Recognition of acyl-coenzyme A thioesterase THEM4 by a minibinder

The target, acyl-coenzyme A thioesterase THEM4 from Actinomycetes: MVAVHVFDGRHRGAPGIAHGGAVVTVLDDMVGMLLYVVGEMAVTRKLDTEFFAPVLLGTRYEVSADLVSRTGRKLKVRAELREATTGQRVASAVGLFIVVTLEHFTSTLGKSSPNHVVETAIPQQVSDHDDTPTTH

The starting binder, 90 residues long: GFYSALNGEEDLLQNARNARLIAAGPLFDDPAARRELLRLADRFERTARGFDRLSDAEQRRRLRELDRIAARMDESVVRVQLARLRAQQQ

The two are predicted to dock like this:
Amino acid sequence: MVAVHVFDGRHRGAPGIAHGGAVVTVLDDMVGMLLYVVGEMAVTRKLDTEFFAPVLLGTRYEVSADLVSRTGRKLKVRAELREATTGQRVASAVGLFIVVTLEHFTSTLGKSSPNHVVETAIPQQVSDHDDTPTTH
Amino acid sequence: GFYSALNGEEDLLQNARNARLIAAGPLFDDPAARRELLRLADRFERTARGFDRLSDAEQRRRLRELDRIAARMDESVVRVQLARLRAQQQ
């Protein structure tokens, strides 16, 4: 999966540079969408993020995610942030996910939500990290 | 989910594209469920167009409508996920 993203002043961490939390959010969102696209229902065990270069405000980036491996119920997913013109990789995330059972899925629906398993039809949306206005 | 944490017009339009990719994927093999998700994606896209040119107050109002559409898209995915898991348990 591939998408385009531009960080703006709402995502500022340092002058001209996007906040690391905003970069992680973009990578995590792409991973979550990949899981939906491949039809897997899984919970996050681990998400490791690396930064290779400053992520600049106003620059066009390509965000991509790919399923790296599937071993039993374990899924390994990689997401990358690349400068759209040069292809320079500026950040990446590697996630380890565990495919869930029906009982776990229905139990999670009744209690709380990891973003990648139970974010819809459920009482919660994830917006604590709110650079974007969420209105009521 | 179907709501970008960063909510610029490009991100919002990407949400509609993502919904269409999911509708075309293996999770949505039921034609009626697929049509419903595609309808919601179209409505999301139409509602998101022009977002960046709006005032702050208008953006906040538009995000409320987008949030409602996103919630319906999310519910559609959960419904299909649950049905798929129930079928696999059989």
């Amino acid at each position: 999966m591939v998408a385009v993203h531009v960080f703006d002043g709402r995502h500022r961490g340092a002058p001209g540079i996007a906040h690391g939390g905003a970069v992680v959010t973009v990578l995590d969102d792409m991973v979550g969408m990949l899981l939906y696209v491949v039809g897997e229902m899984a919970v996050t065990r681990k998400l490791d993020t690396e930064f290779f270069a400053p992520v600049l405000l106003g620059t066009r980036y390509e965000v991509s995610a790919d399923l790296v491996s599937r071993t039993g119920r374990k899924l390994k997913v990689r997401a990358e942030l690349r400068e759209a013109t040069t292809g320079q990789r500026v950040a990446s995330a590697v996630g380890l996910f565990i495919v869930v059972t029906l009982e776990h899925f229905t139990s999670t629906l009744g209690k709380s939500s990891p973003n990648h398993v139970v974010e819809t039809a459920i009482p919660q949306q994830v917006s604590d990290h709110d650079d974007t206005p969420t209105t009521h | 989910g179907f709501y970008s944490a960063l909510n610029g017009e490009e991100d919002l339009l990407q949400n509609a594209r993502n919904a269409r990719l999911i509708a075309a994927g293996p999770l949505f093999d039921d034609p009626a469920a697929r049509r419903e998700l595609l309808r919601l994606a179209d409505r999301f896209e139409r509602t998101a167009r022009g977002f960046d040119r709006l005032s702050d107050a208008e953006q906040r109002r538009r995000l409320r409508e987008l949030d409602r559409i996103a919630a319906r898209m999310d519910e559609s995915v959960v419904r299909v996920q649950l049905a798929r898991l129930r079928a696999q348990q059989q």

The site spans the target's N-terminal strand and loop (Met1 to His11), a helix bearing Met33, Tyr36 and Val37, and a nonpolar patch around Met41, Leu102 and Phe105. All structures and binding effects here come from computation, not measurement. Each candidate carries mutations made to the template, the best binder so far.

1. Ile22Leu/Leu85Arg alters an isoleucine lying against target Tyr36 and Val37, and a leucine against target Met41, Leu102 and Phe105. With these mutations, the binder's predicted hold loosens. No reliable pose emerges; a charged arginine may suit the nonpolar patch poorly.

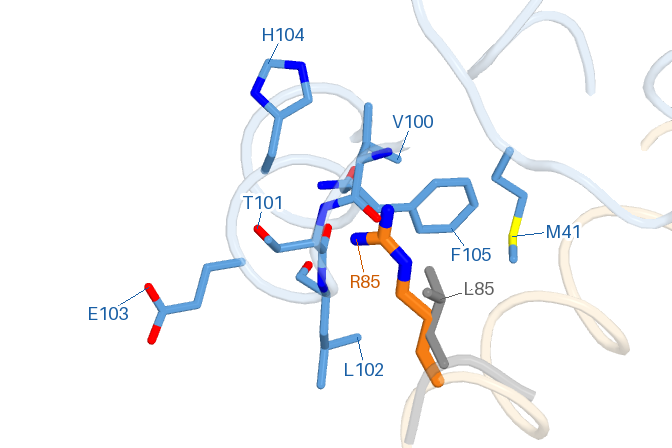
Leu85Arg overlaid on the template's pose near target Met41, Leu102 and Phe105, with the old side chain gray, the new orange and target residues blue. In every panel, a dashed line is a polar contact in that particular model; the text follows the consensus of the predictions, so the two can differ.

2. Phe2Arg/Leu6Ala/Gln89Ala changes three loop residues: the first touches target Met33, the second His5, His11 and Val26, and the third Leu102. For this variant, predicted affinity falls. Its placement is uncertain, perhaps because several contacts are disturbed together.

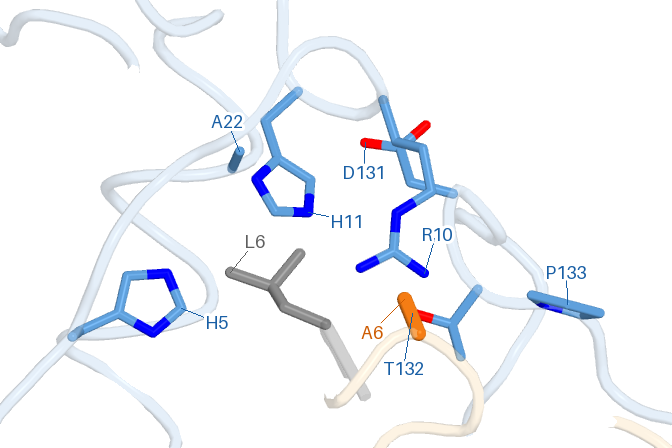
Leu6Ala overlaid on the template's pose near target His5, Arg10 and His11.

3. Leu6Phe/Gln14Gly/Leu82Ala enlarges the same loop leucine and trims side chains touching target Ala3 and Phe105. If the binder undergoes these mutations, the complex is expected to form less readily. No dependable pose results. Glycine may destabilize the binder's first helix, and alanine offers target Phe105 less surface.

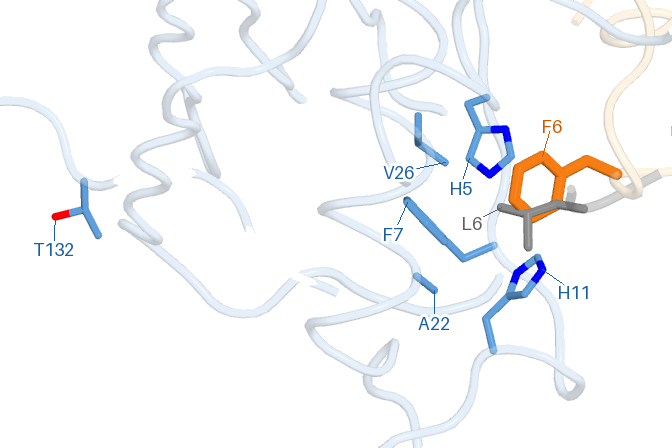
Leu6Phe beside target His5, Phe7, His11 and Val26.

4. Ile22Val/Gln81His shortens the residue against target Tyr36 and Val37 and replaces a third-helix glutamine against target Met41 and Phe105. In their presence, modelled binding appears greatly enhanced, and this candidate becomes the template. The pose shifts, with binder Val22 keeping both partners while His81 meets target Met41 and Val100 and hydrogen-bonds to the Val100 backbone. Binder Val78 gains target Met41, and Leu85 gains Thr101. A ring that both packs and hydrogen-bonds plausibly anchors the helix, although the smaller valine may also help.

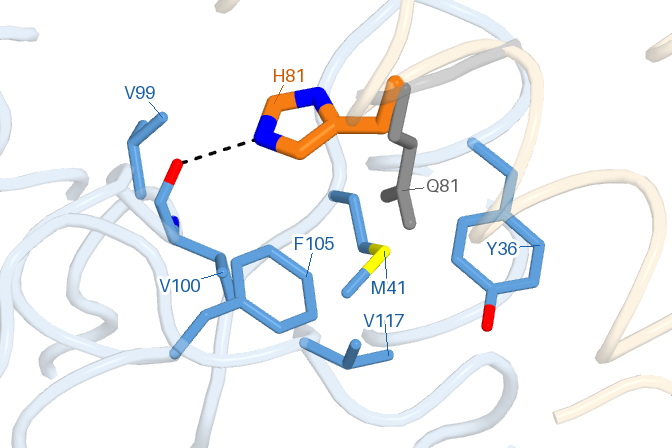
Gln81His among target Met41, Val100 and Phe105.

5. Gly1Ser/Leu6Ala/Asn18Asp affects a glycine whose backbone bonds to target His136, a leucine against target His11, Ala22, Thr25 and Val26, and a first-helix asparagine against target Met1 and Met33. The combination makes predicted binding weaker. Binder Ser1 only grazes the target, Ala6 has no lasting contact, and Asp18 retains just Met33. Lost packing or a charge beside methionine could be responsible.

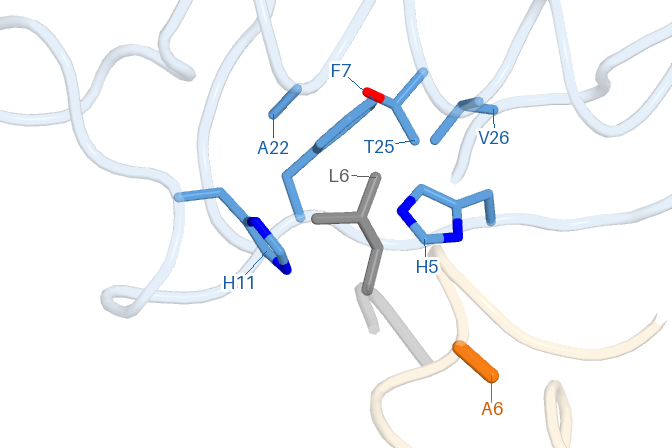
Leu6Ala beside target His11, Ala22, Thr25 and Val26.

6. Asp11Asn/Pro26Ala replaces a first-helix aspartate hydrogen-bonded to target His5 and a loop proline against target Val38. With this pair, the computed hold loosens sharply. In a shifted pose, binder Asn11 bonds to the target's Val6 backbone instead, and Ala26 adds a backbone bond to target Val37. Packing against target Tyr36, Val37 and Met41 diminishes elsewhere, which may outweigh the new bonds.

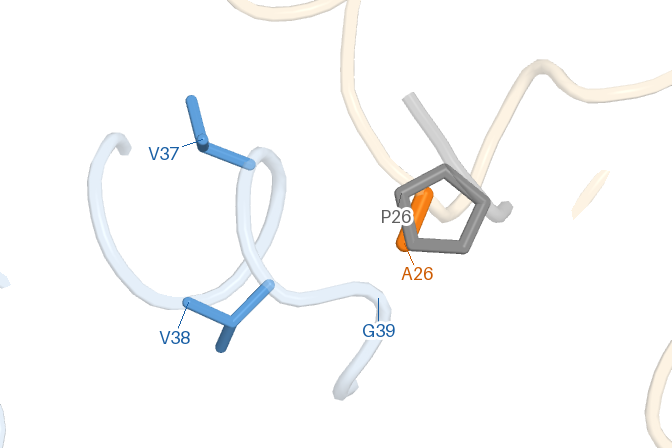
Pro26Ala beside target Val37, Val38 and Gly39.

7. Ala5Val/Leu21Val/Gln89Glu changes two residues that graze target His11 and Val37, respectively, and one resting on target Leu102. Predicted affinity for this variant falls steeply. Binder Val5 makes no stable contact, Val21 remains peripheral and Glu89 keeps its partner. The likelier cost is indirect: the pose moves, and binder His81 loses target Val100.

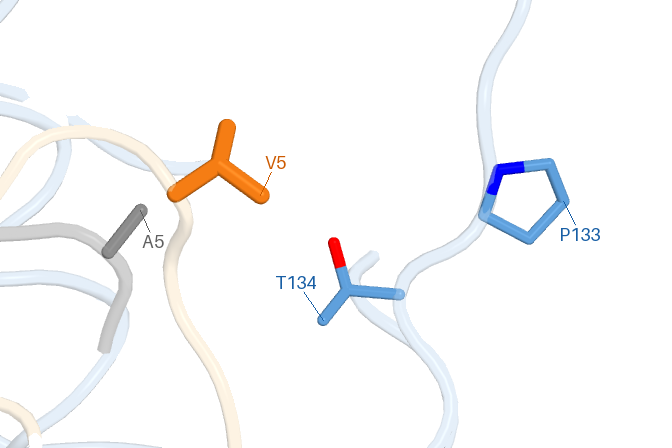
Ala5Val near target Pro133 and Thr134.

8. Gly1Ser/Pro26Ala alters the glycine bonded to target His136 and the proline on target Val38. If the binder takes both mutations, the complex is predicted to form about as readily, and the template stays. Binder Ala26 gains the backbone bond to target Val37, but Val22 loses that partner and Ser1 makes only glancing contacts. Gains and losses seem to cancel.

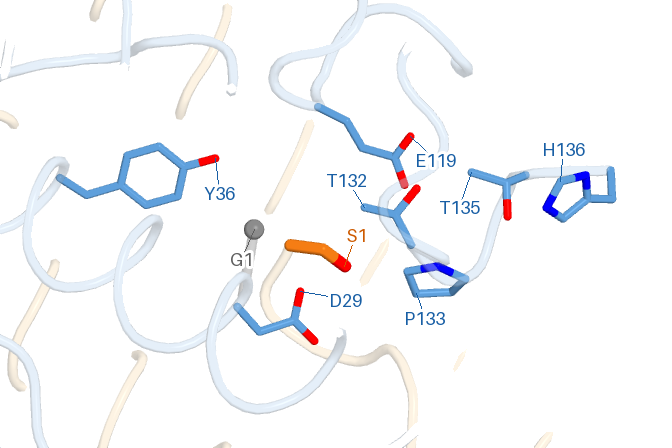
Gly1Ser near target Asp29, Tyr36 and His136.

9. Asn18Asp/Pro26Ala changes the asparagine against target Met1 and Met33, along with that proline. In the presence of both, computed binding appears greatly diminished. Binder Asp18 loses Met1, Ala26 has no settled contact, and His81 moves from target Val100 to Gly39 and Glu40. A carboxylate is costly to strip of water, so placing one against methionines may displace the binder.

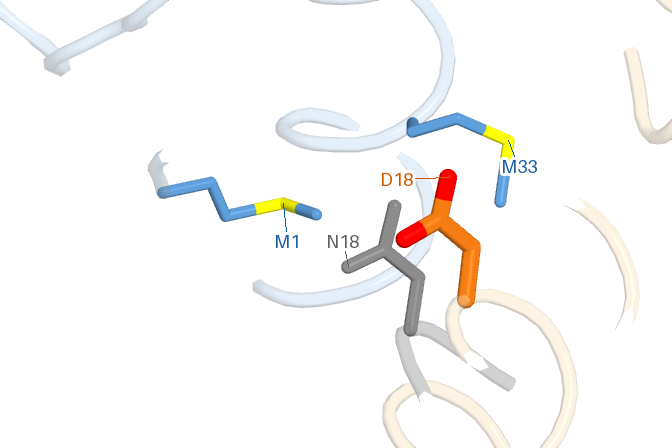
Asn18Asp beside target Met1 and Met33.

10. Asp11Asn/Asn18Asp removes a charge beside target His5 and adds one beside the two methionines. With this exchange, the predicted hold loosens markedly. Binder Asn11 touches His5 without the hydrogen bond, Asp18 keeps only Met33, and His81 again loses target Val100. Net charge is unchanged, which suggests that its placement matters.

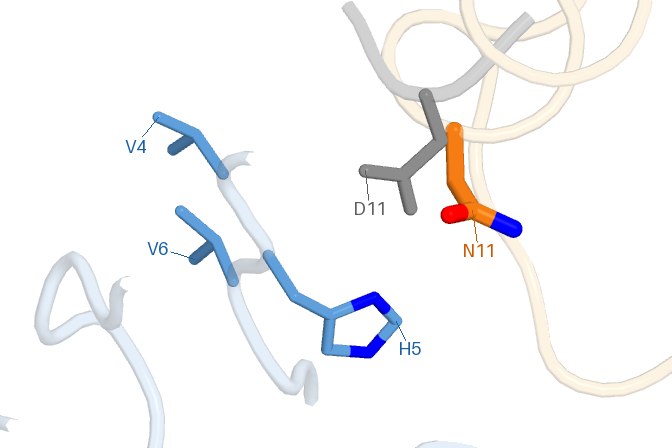
Asp11Asn beside target Val4, His5 and Val6.

11. Ala48Phe/Val78Ala/Leu85Gln alters a second-helix alanine with no stable target contact, a valine against target Met41, Phe105 and Ile122, and a leucine against target Thr101, Leu102 and Phe105. For this variant, modelled affinity falls far below the template's. No trustworthy pose is found. Shrinking one nonpolar side chain and making another polar probably weakens the third helix's contact face, though the phenylalanine could also disturb the fold.

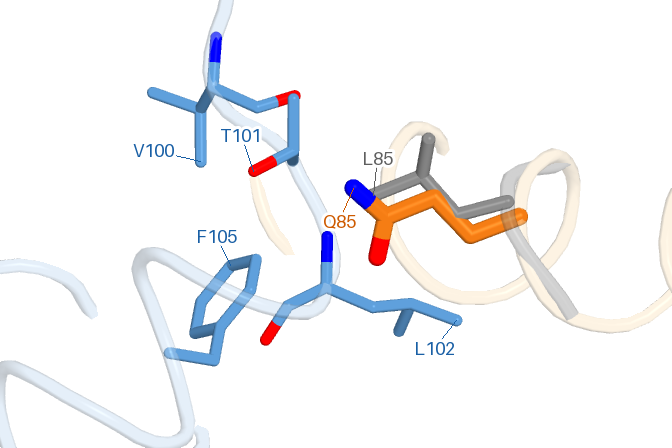
Leu85Gln overlaid on the template's pose near target Thr101, Leu102 and Phe105.

12. Glu10Ile/Val22Ile/His81Gln replaces a glutamate salt-bridged to target Arg60 and reverts the valine on target Tyr36 and Val37 and the histidine on target Met41 and Val100. If the binder undergoes these changes, the complex is expected to form far less readily. Binder Ile10 touches target Val4, Ile22 keeps both partners, and Gln81 returns to target Met41 and Phe105. The salt bridge and the Val100 bond both disappear, and either loss could matter.

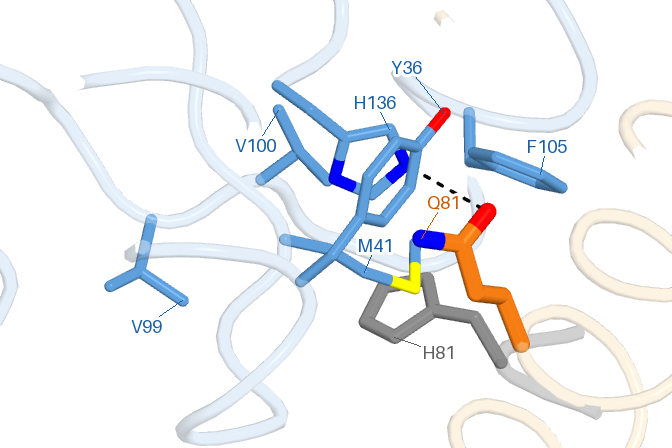
His81Gln among target Met41, Val100 and Phe105.

13. Leu6Ala/Leu21Glu/Pro26Ala changes the leucine against target His11, Ala22, Thr25 and Val26, the leucine grazing target Val37, and the proline on target Val38. In their presence, predicted binding appears enhanced, and this candidate becomes the template. Binder Ala6 has no lasting contact, Glu21 reaches target Met1, and Ala26 bonds to the target's Val37 backbone, plausibly through the amide hydrogen that proline lacks. Binder Gly1 and Asn7 gain bonds to target Asp29 and His11, while Asp11 switches its bond from target His5 to the Val6 backbone. These polar contacts may repay the lost packing.

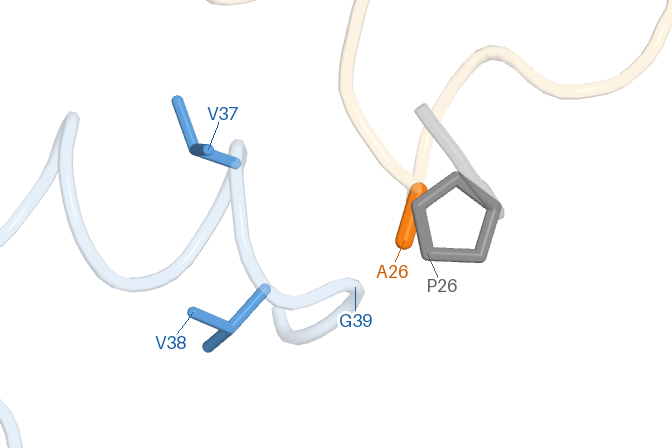
Pro26Ala alongside target Val37, Val38 and Gly39.

14. Ala5Ser/Arg60Gln/Glu75Asp alters an alanine brushing target His5 and Val26, and two residues of the binder's third helix that lack steady target partners. The set makes predicted binding much weaker. The pose becomes uncertain, and the template's contacts do not explain why.

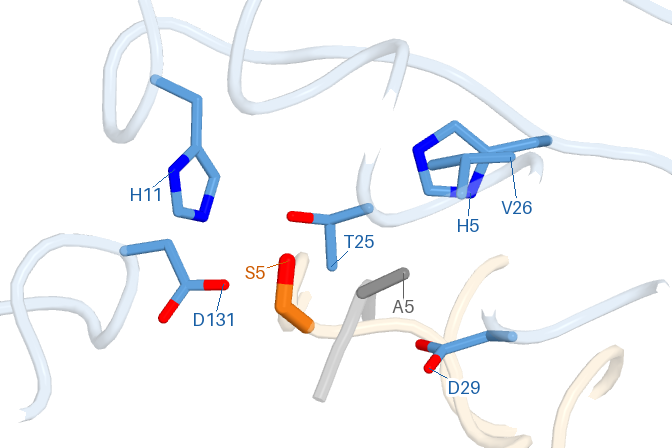
Ala5Ser overlaid on the template's pose near target His5, Val26 and Asp29.

15. Gly1Ser/Asp11Asn/Asn18Asp changes residues engaging, in turn, target Asp29, target His5 and Val6, and target Met1 and Met33. With these mutations, the modelled hold loosens greatly. Binder Ser1 loses the Asp29 bond, Asn11 keeps the Val6 bond, and Asp18 retains only Met1. The pose shifts and binder Asn7 releases target Asp8 and His11, suggesting a disrupted polar network.

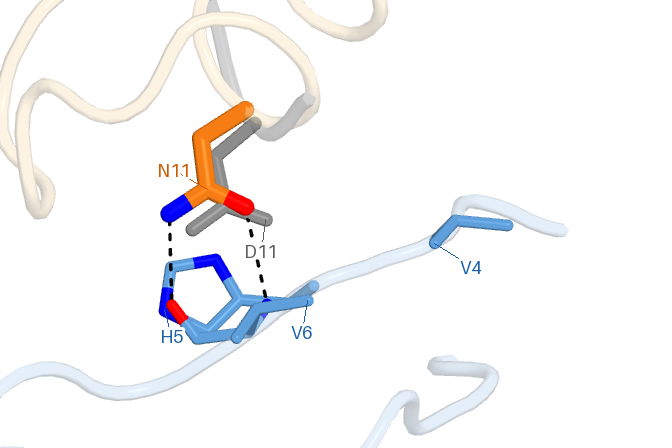
Asp11Asn near target Val4, His5 and Val6.

16. Asp11Asn/Gln88Arg replaces the aspartate on target His5 and Val6 and a third-helix glutamine without a stable target partner. For this variant, computed affinity falls steeply. Binder Asn11 keeps its contacts and Arg88 forms a salt bridge with target Glu40, but Gly1, Phe2 and Asn7 lose contacts with target Asp29, Tyr36 and His11. The aspartate's charge may help organize this region, and the new bridge apparently does not compensate.

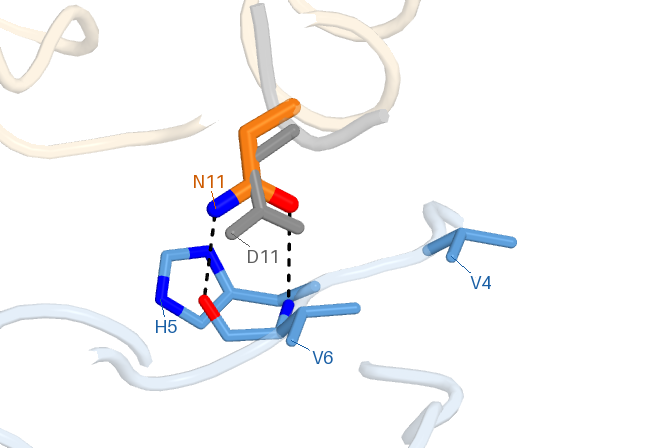
Asp11Asn alongside target Val4, His5 and Val6.

17. Glu21Leu/Val78Pro alters the glutamate on target Met1 and the valine against target Met41, Phe105 and Ile122. If the binder takes this pair, the complex is predicted to form much less readily. No reliable pose emerges; proline probably distorts the third helix where it meets the target.

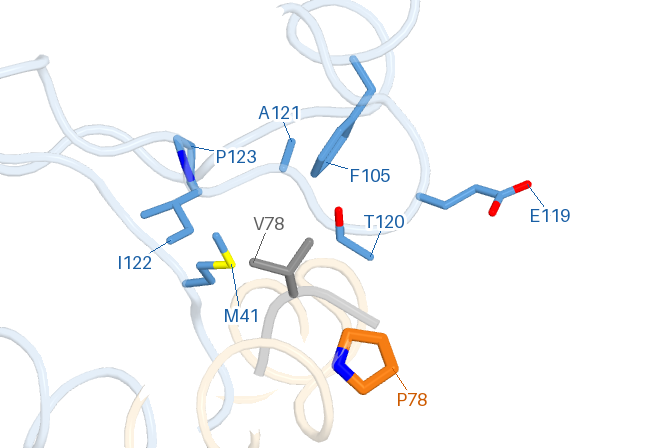
Val78Pro overlaid on the template's pose near target Met41, Phe105 and Ile122.

The best design is candidate 13, which carries Leu6Ala/Leu21Glu/Ile22Val/Pro26Ala/Gln81His and is predicted to bind far better than the starting binder: GFYSAANGEEDLLQNARNAREVAAGALFDDPAARRELLRLADRFERTARGFDRLSDAEQRRRLRELDRIAARMDESVVRVHLARLRAQQQ

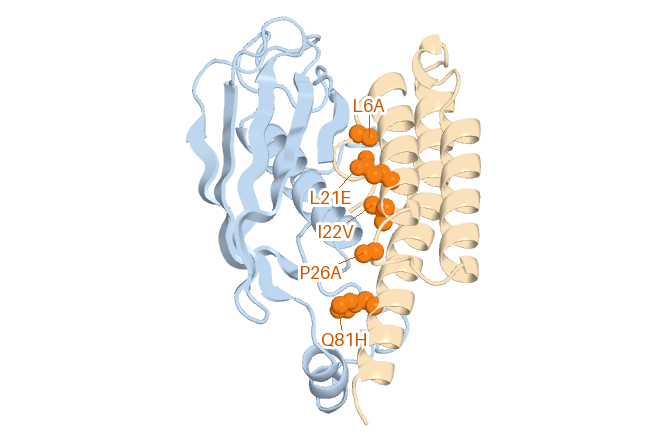
The final complex, with the target pale blue, the binder pale orange and side chains that differ from the start as orange spheres.

The predictions favor an unbroken third helix presenting nonpolar Val77, Val78, Leu82 and Leu85 to the target surface around Tyr36, Met41, Leu102 and Phe105. Within that helix, His81 bonds to the target's Val100 backbone and Arg84 pairs with target Glu40. Near target Tyr36 and Val37, they favor a compact valine at binder position 22 and backbone hydrogen bonds from Ala26 and Leu27. The preferred N-terminal contacts are largely polar: binder Gly1 and Ser4 with target Asp29, Asn7 with target His5 and His11, Glu10 with target Arg60, and Asp11 with target His5 and Val6. Neutral Asn18 lies against the target's methionines, and position 6 need not be large.

The predictions disfavor proline or alanine at binder position 78, arginine or glutamine at 85, asparagine at 11 and aspartate at 18. Every candidate containing one of these fares worse, although no mutation is tested alone, so each preference remains an inference from combinations.